# Fitting a minibinder to an EthD domain-containing protein

How do you cover a greasy surface without stranding the charges around it? That was the problem posed by an EthD domain-containing protein from Achromobacter, whose helices presented aromatic and aliphatic side chains alongside acidic and basic ones. The structures and effects described here came from computational prediction, and real binding may differ.

The target: MQDEIVYLLASQKDPVITAFRDHWNKHCDLWIQEMDAGQLSVATLTGNVMLSLRESLPIFLRAIPPKDRRAFNLAYRGMVIATFPDFYEQDESELDAIIARGKIRNDDEFHLIEFYFEQQQNIDPDSSASAALRQLMDDFEFREH

The starting binder, 63 residues long: MSDEKTLKVFQLAVEYYKETLESGKLSKSEAYKYRKDLRFLEAGVKVFKEAIKNGEEPPLPFF

Folding the sequences together gives this model.
């Protein structure tokens, strides 16, 4: 199973992975052009690069058969951490703080929880972790601001 | 083709962050955040440089 996941990623023949790579290539061209034209700051570019890498996991999870998603998630995260040890640290610290507090405070926190919830739904929709995230989101959406 | 463009993106970002850190204009907390971003970007440069040098595909999770 892990060998199949590594093969899938390395082969880049899967239609979802190919589409993601094509999208990335188009963005790199656009970003270089925009920076040359003074229309994109390098700080914004860096945020876009990190966002793209962060969002690739949910995209790939949907391409993996449900029975294999937990193992794929572990292998994928392992590869990212091997290269970028701190990549997930800030998101996970913020997530832990929200869970410990038991309450989402604002839209930015909601989007973080929603992002993590969607990944958890793809891996194990019936888990207590999924239920806990769902409850946080429901409490926020039900509550008036 | 695509690897070289990805490498250029990482290299440009590294240049920006190094220049900003060297400016002396950042607060202590800002500099800390910039150094974390810089570590991420330098790891990307290293990975793509090695892949291009060796004629290999870079790890997919970077794009």
């Amino acid at each position: 199973m892990q060998d199949e996941i590594v093969y899938l990623l390395a082969s880049q023949k899967d239609p979802v992975i190919t589409a993601f790579r094509d999208h990335w290539n188009k963005h790199c061209d656009l970003w270089i052009q925009e920076m040359d034209a003074g229309q994109l700051s390098v700080a914004t570019l860096t945020g876009n690069v990190m966002l793209s890498l962060r969002e690739s996991l949910p995209i790939f999870l949907r391409a993996i058969p449900p029975k294999d998603r937990r193992a794929f998630n572990l292998a994928y995260r392992g590869m990212v951490i091997a290269t970028f040890p701190d990549f997930y640290e800030q998101d996970e610290s913020e997530l832990d703080a929200i869970i410990a507090r038991g309450k989402i405070r604002n839209d930015d926190e909601f989007h973080l929880i929603e992002f993590y919830f969607e990944q958890q739904q793809n891996i194990d929709p019936d888990s207590s972790a999924s239920a806990a995230l769902r409850q946080l989101m429901d409490d926020f959406e039900f509550r008036e601001h | 083709m695509s690897d070289e463009k990805t490498l250029k993106v990482f290299q440009l970002a590294v240049e920006y962050y190094k220049e900003t850190l060297e400016s002396g204009k950042l607060s202590k907390s800002e500099a800390y955040k910039y150094r974390k971003d810089l570590r991420f970007l330098e790891a990307g440069v290293k990975v793509f440089k090695e892949a291009i040098k060796n004629g290999e595909e870079p790890p997919l999770p970077f794009f």

The binder approached the target with two helices and a C-terminal loop. A script chose the changes, and each design was compared with the best so far, the incumbent.

## 1. Position 40

Think of F to H at position 40 as a predicted upgrade to binding. In the binder's second helix, F40 had lain against target V49, M50, L53, F84 and F87. The smaller, more polar histidine kept only F87, but the pose shifted, and binder F10 met target W24. The benefit may have come from that repositioning. H40 was carried forward.

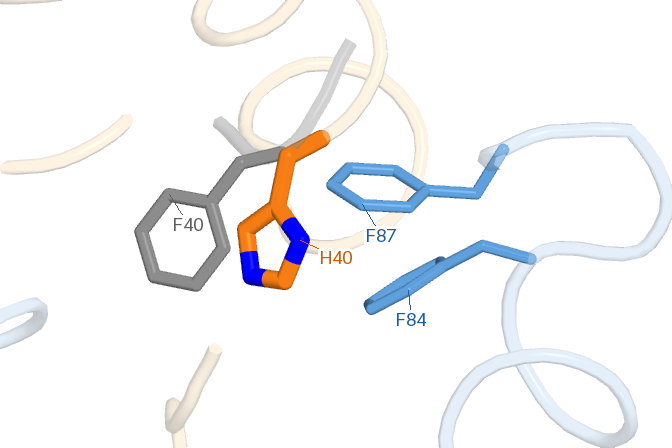
F to H at position 40 near target F84 and F87, with the old binder laid onto the new pose, the old side chain gray, the new one orange and target residues blue. In every panel, a dashed line is a polar contact in that particular model; some don't hold up in repeat predictions, and the text doesn't count them.

## 2. Position 63

Changing F to W at position 63 had no expected effect on affinity. The binder's last residue traded target F87 for L53, Y76 and V80, keeping its backbone hydrogen bond to Y76. The larger ring found new hydrophobic neighbors to no apparent advantage, and F63 stayed.

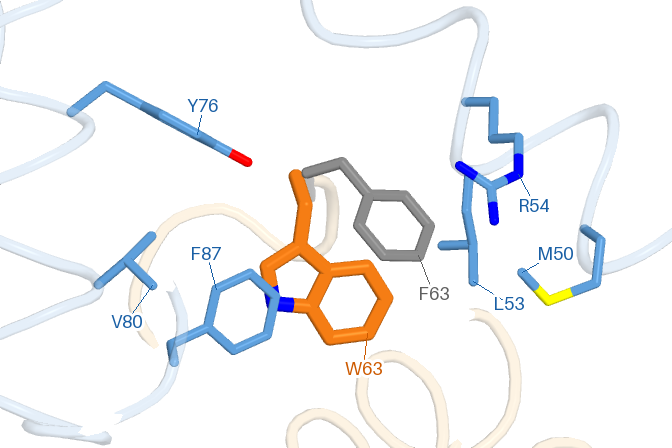
F to W at position 63, with target L53, Y76, V80 and F87.

## 3. Position 60

L to P at position 60 seemed, in the model, favorable to binding. This loop residue kept target I17 and R21 and exchanged Q12 for the aromatic F20. Proline restricts the backbone, so it may have steadied the loop while offering a compact nonpolar surface. P60 joined the incumbent.

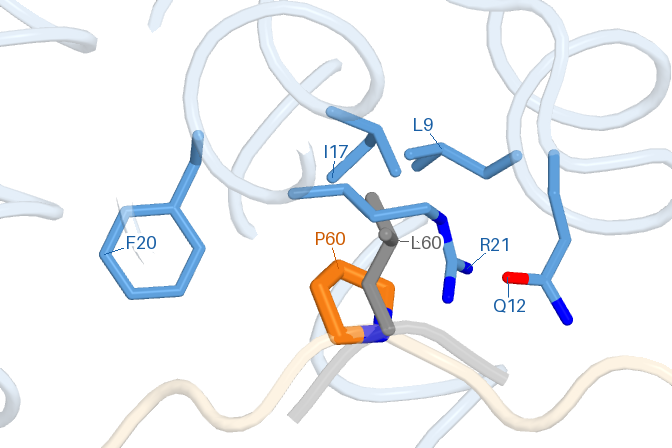
L to P at position 60, with target Q12, I17, F20 and R21.

## 4. Positions 36, 43, 50 and 57

With K to R at position 36, A to L at 43, E to R at 50 and E to Q at 57, the target was predicted to find a tighter partner.

In the second helix, R36 preserved the salt bridge to target D91. L43 extended alanine's contact with target F84 to V80 and F87, plausibly filling hydrophobic space, and R50 hydrogen-bonded to target T83, where glutamate had had no steady partner. In the loop, Q57 gave up a salt bridge with target R21 and touched Q12. All four changes were kept, and this design could not apportion the credit.

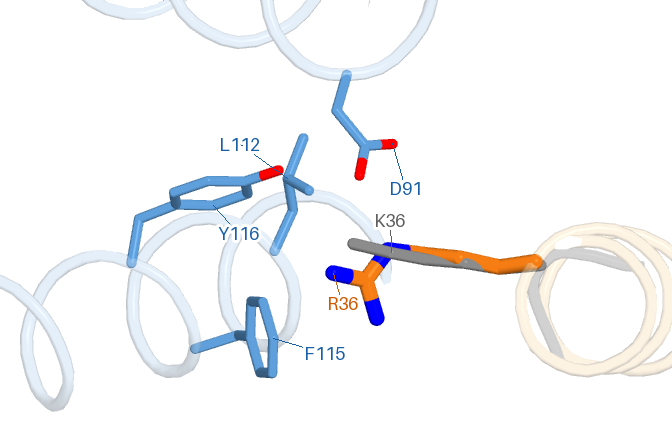
K to R at position 36, with target D91, L112, F115 and Y116.

## 5. Position 16

Y to M at position 16 amounted to a computed downgrade to binding. From the first helix, methionine reached the same target residues as tyrosine: V42, A43 and T46. The contacts therefore did not explain the loss, though a flexible chain may have been a poor substitute for a rigid ring with a polar tip. Y16 stayed.

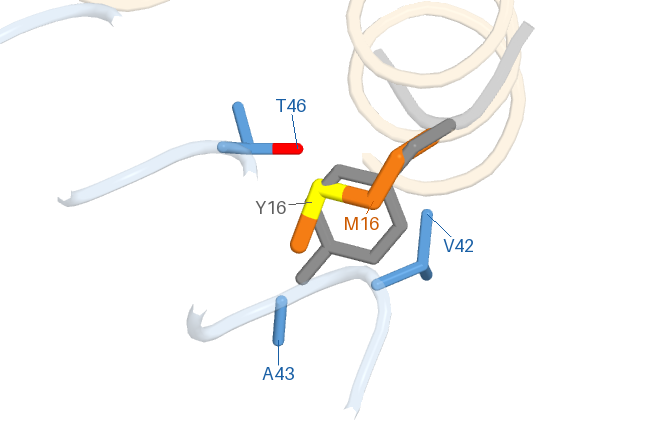
Y to M at position 16, with target V42, A43 and T46.

## 6. Position 16 again

For Y to N at position 16, the expected effect on affinity was essentially none. Asparagine lost target A43 but stayed against V42 and T46, and it formed a hydrogen bond to T46. That bond perhaps compensated for the missing ring. The incumbent kept its tyrosine.

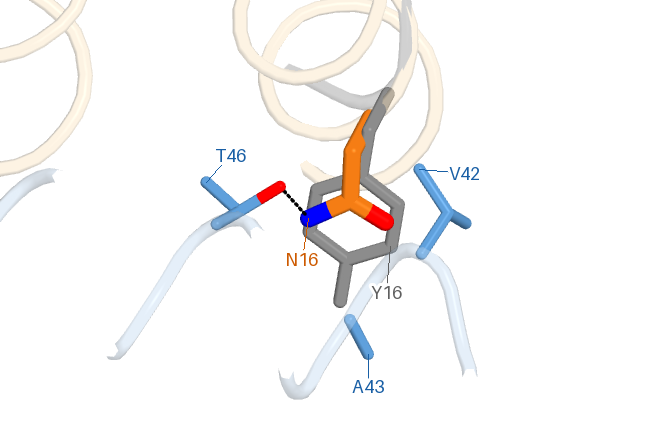
Y to N at position 16, with target V42, A43 and T46.

## 7. Position 9

Placed in the incumbent, V to Y at position 9 appeared strongly unfavorable to predicted binding. Valine had nestled against target C28, W31 and I32. Tyrosine kept I32 but reached toward L45 and V49, hydrogen-bonding to T46. Meanwhile, binder T6 lost its hydrogen bond to target W24, and binder K5 lost close contact with target D29 and I32. The bulky ring probably unseated this end of the first helix, and it was discarded.

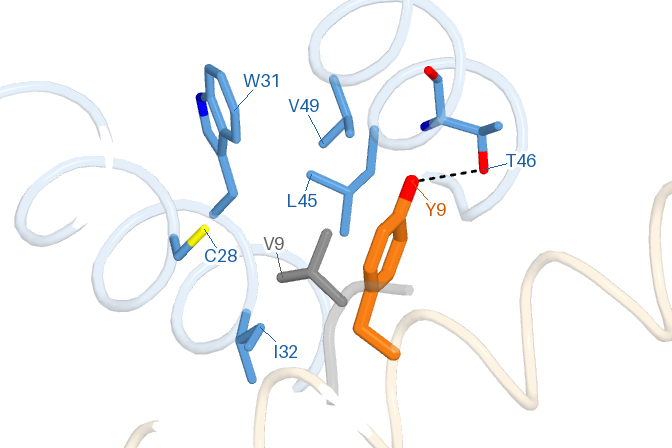
V to Y at position 9, with target C28, W31, I32, L45, T46 and V49.

## 8. Positions 2, 36 and 43

Given S to E at position 2, R to Q at 36 and L to I at 43, the binder was modelled as an essentially unchanged partner.

E2 added a hydrogen bond to target N25. Q36 lost the salt bridge to target D91 and bonded to the backbone of F87, while I43 moved from target F87 toward M79 and T83. Elsewhere, binder Y32 hydrogen-bonded to D91, and binder K33 paired with target D108. Gains and losses may have cancelled, and none of the changes was kept.

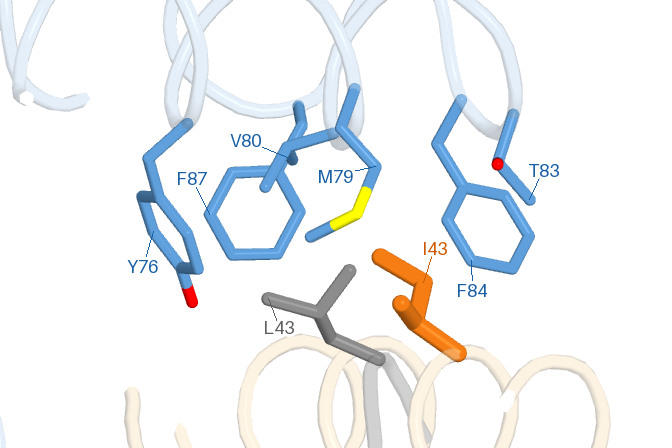
L to I at position 43, with target M79, V80, T83, F84 and F87.

## 9. Positions 37 and 42

Together, D to N at position 37 and E to Q at 42 made a predicted upgrade to binding. Both removed negative charge from the second helix. N37 stayed against target M50 but lost the salt bridge to R54, and Q42 only grazed target F84, as glutamate had. Neutral amides may have been cheaper to place beside nonpolar side chains. The binder's loop also gained contacts with target M50, L53 and S56. The pair was carried forward, their separate contributions unknown.

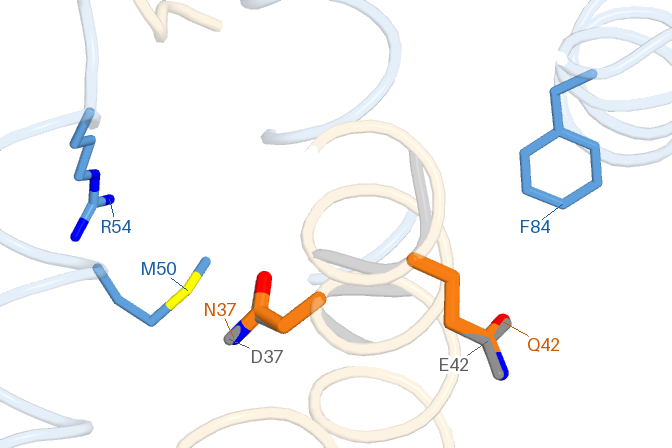
D to N at position 37 and E to Q at 42, with target M50, R54 and F84.

## 10. Position 5

The computed effect of K to F at position 5 on affinity was severely detrimental. Lysine had done double duty in the first helix, lying against target D29 and I32 while forming a salt bridge with D29. Phenylalanine touched the same residues but offered the carboxylate no charge, which likely explained the loss. K5 stayed.

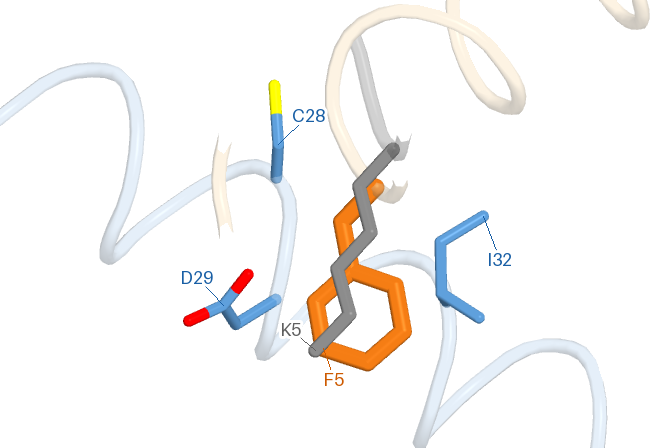
K to F at position 5, with target C28, D29 and I32.

## 11. Positions 2, 13 and 17

It seemed from the prediction that S to A at position 2, A to G at 13 and Y to V at 17 jointly favored binding. A2 rested against target N25, as serine had. The smaller G13 and V17 only brushed target T46, where their predecessors had made firmer contact, and binder K46 picked up target T83. Trimming the first helix may have eased the fit, but the contacts gave no clear explanation. All three changes entered the incumbent.

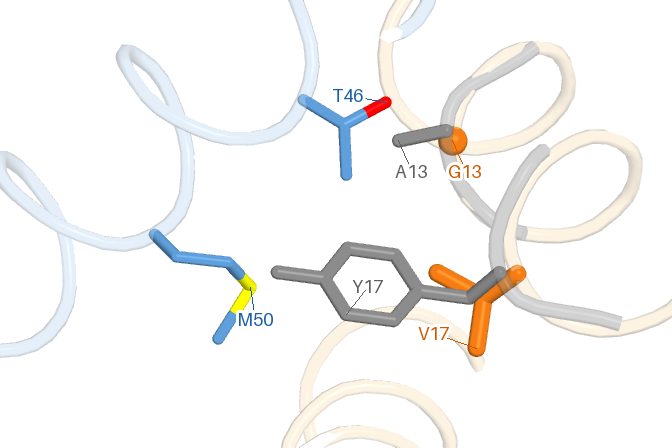
Y to V at position 17 and A to G at 13, with target T46 and M50.

## 12. Position 36

With R to K at position 36, the target was expected to find a much looser partner. Lysine still formed the salt bridge to target D91. However, binder Y32 lost close contact with target E94 and D108, and binder R39 lost its hydrogen bond to the backbone of target F87.

Arginine's broad guanidinium may have supported this polar network better. Charge alone was an unlikely explanation, since neutral glutamine had been tolerated here alongside other changes. R36 remained.

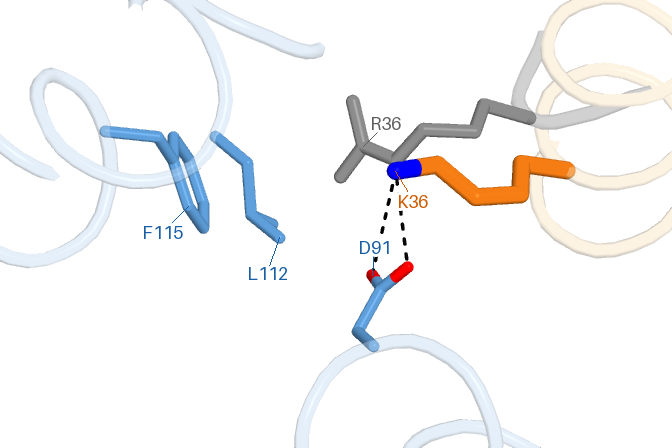
R to K at position 36, with target D91, L112 and F115.

## 13. Position 62

Think of F to Y at position 62 as neutral for predicted binding. Either ring sat among target S56, L57, F60, F72 and Y76, although the loop's backbone hydrogen bond from this position to Y76 disappeared with tyrosine. The pocket apparently accommodated a hydroxyl without rewarding it, so F62 stayed.

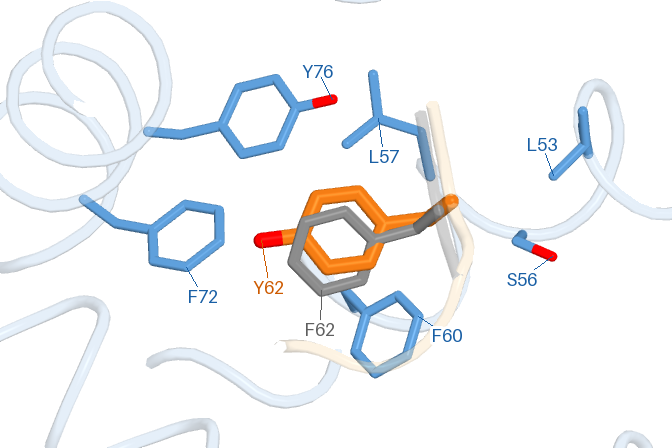
F to Y at position 62, with target S56, L57, F60, F72 and Y76.

## 14. Position 47

The modelled effect of V to A at position 47 on affinity was a large loss. Valine had only skimmed target M79 and T83, and alanine touched F84 instead. Along the same helix, binder R39 lost its hold on target F87, and binder L43 lost target V80. Valine may have mattered by positioning the helix for its neighbors, and it was retained.

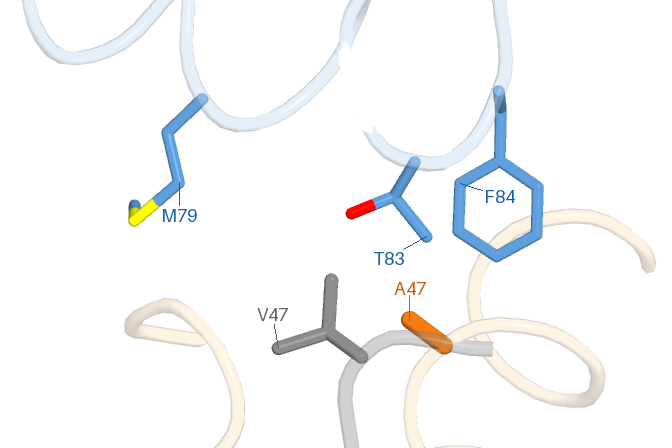
V to A at position 47, with target M79, T83 and F84.

## 15. Position 43

L to F at position 43 looked strongly unfavorable to binding in the model. Both side chains met target V80, T83, F84 and F87, so the local contacts did not account for the drop. Leucine and isoleucine had each been accommodated here, which suggested that the patch suited an aliphatic shape better than a broad, rigid ring. L43 stayed.

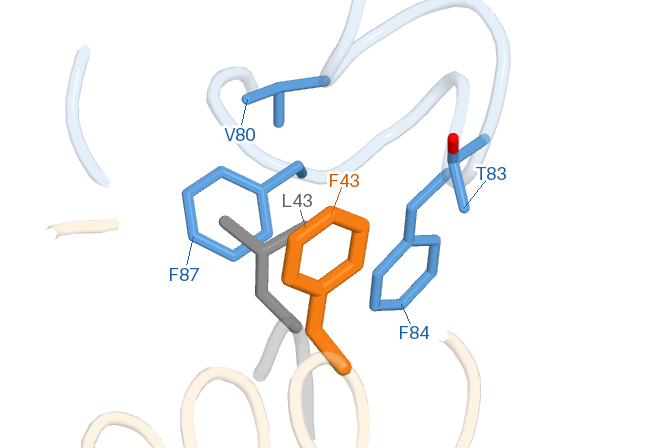
L to F at position 43, with target V80, T83, F84 and F87.

## 16. Back to position 16

Engineering in Y to I at position 16 gave the target a far looser predicted partner. Isoleucine kept target V42 but lost A43 and T46, and binder L12 came away from target L45. Across the variants, this position seemed to prefer a side chain that both reached T46 and carried a polar group: tyrosine and asparagine did both, methionine only reached, and isoleucine did neither. Y16 remained.

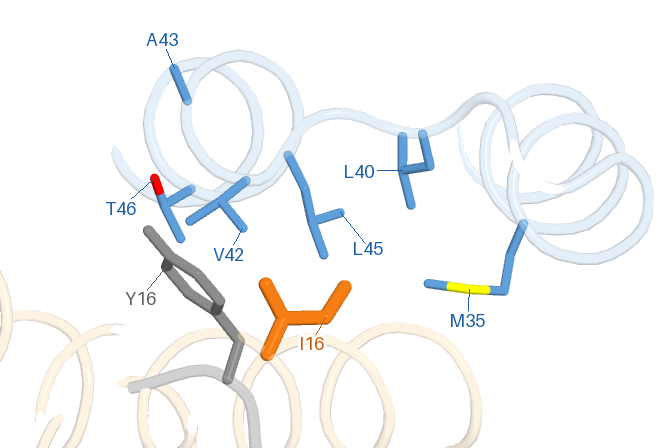
Y to I at position 16, with target V42, A43, L45 and T46.

## 17. Position 57

Q to H at position 57 was a neutral change for computed binding. Glutamine had by now settled against target R21. Histidine formed a backbone hydrogen bond to R21, while neighboring binder P58 lost its own. The loop seemed to have swapped one attachment for another, and Q57 stayed.

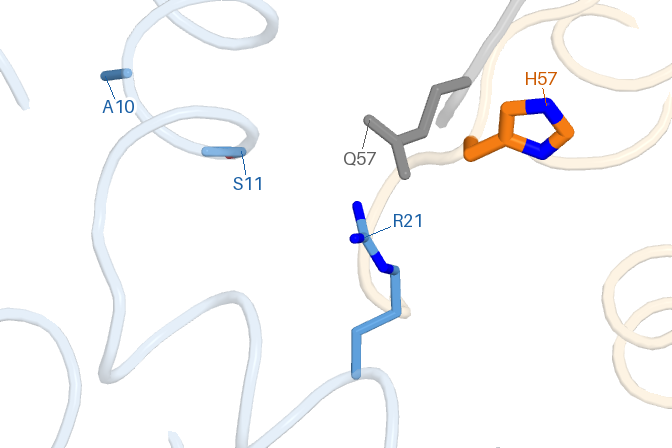
Q to H at position 57, with target A10, S11 and R21.

## What the target wants

The best binder was design 11, which accumulated the changes from designs 1, 3, 4, 9 and 11. It was predicted to bind far better than the start, with a confidently modelled interface.

Its sequence: MADEKTLKVFQLGVEYVKETLESGKLSKSEAYKYRRNLRHLQLGVKVFKRAIKNGEQPPPPFF

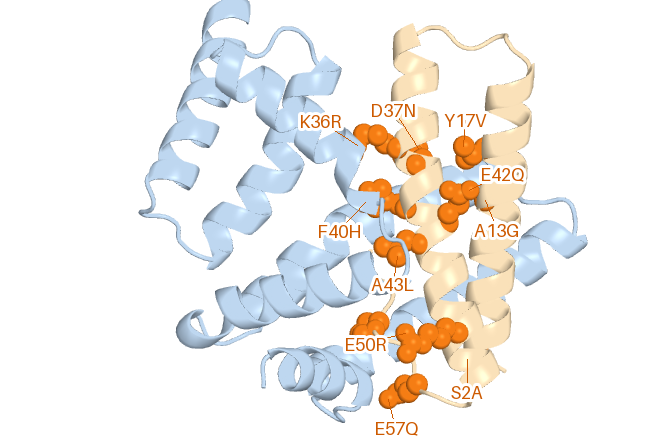
The final complex, with the target pale blue, the binder pale orange and side chains that differ from the start as orange spheres.

On the binder's first helix, the predictions favored a positive K5 beside target D29, a compact V9 against target C28 and I32, and Y16, or a polar substitute such as asparagine, reaching target T46. Binder T6 and F10 supplied a hydrogen bond and an aromatic surface to target W24.

On the second helix, they favored R36 near target D91, within a polar network that included binder Y32 and R39. They also preferred histidine to phenylalanine at 40, an aliphatic L43 against target V80, F84 and F87, and valine at 47. Amides at 37 and 42 and smaller residues at 13 and 17 were supported only in combination.

In the loop, they favored P60 against target I17, F20 and R21, and accepted either phenylalanine or tyrosine at 62, in the pocket around target F60, F72 and Y76.

The changes to avoid, by these predictions, were aromatic rings at binder positions 5, 9 and 43, methionine or isoleucine at 16, lysine at 36 and alanine at 47. Extra bulk was no dependable route to tighter modelled binding, and a side chain's fit often seemed to depend on whether its neighbors kept their own contacts.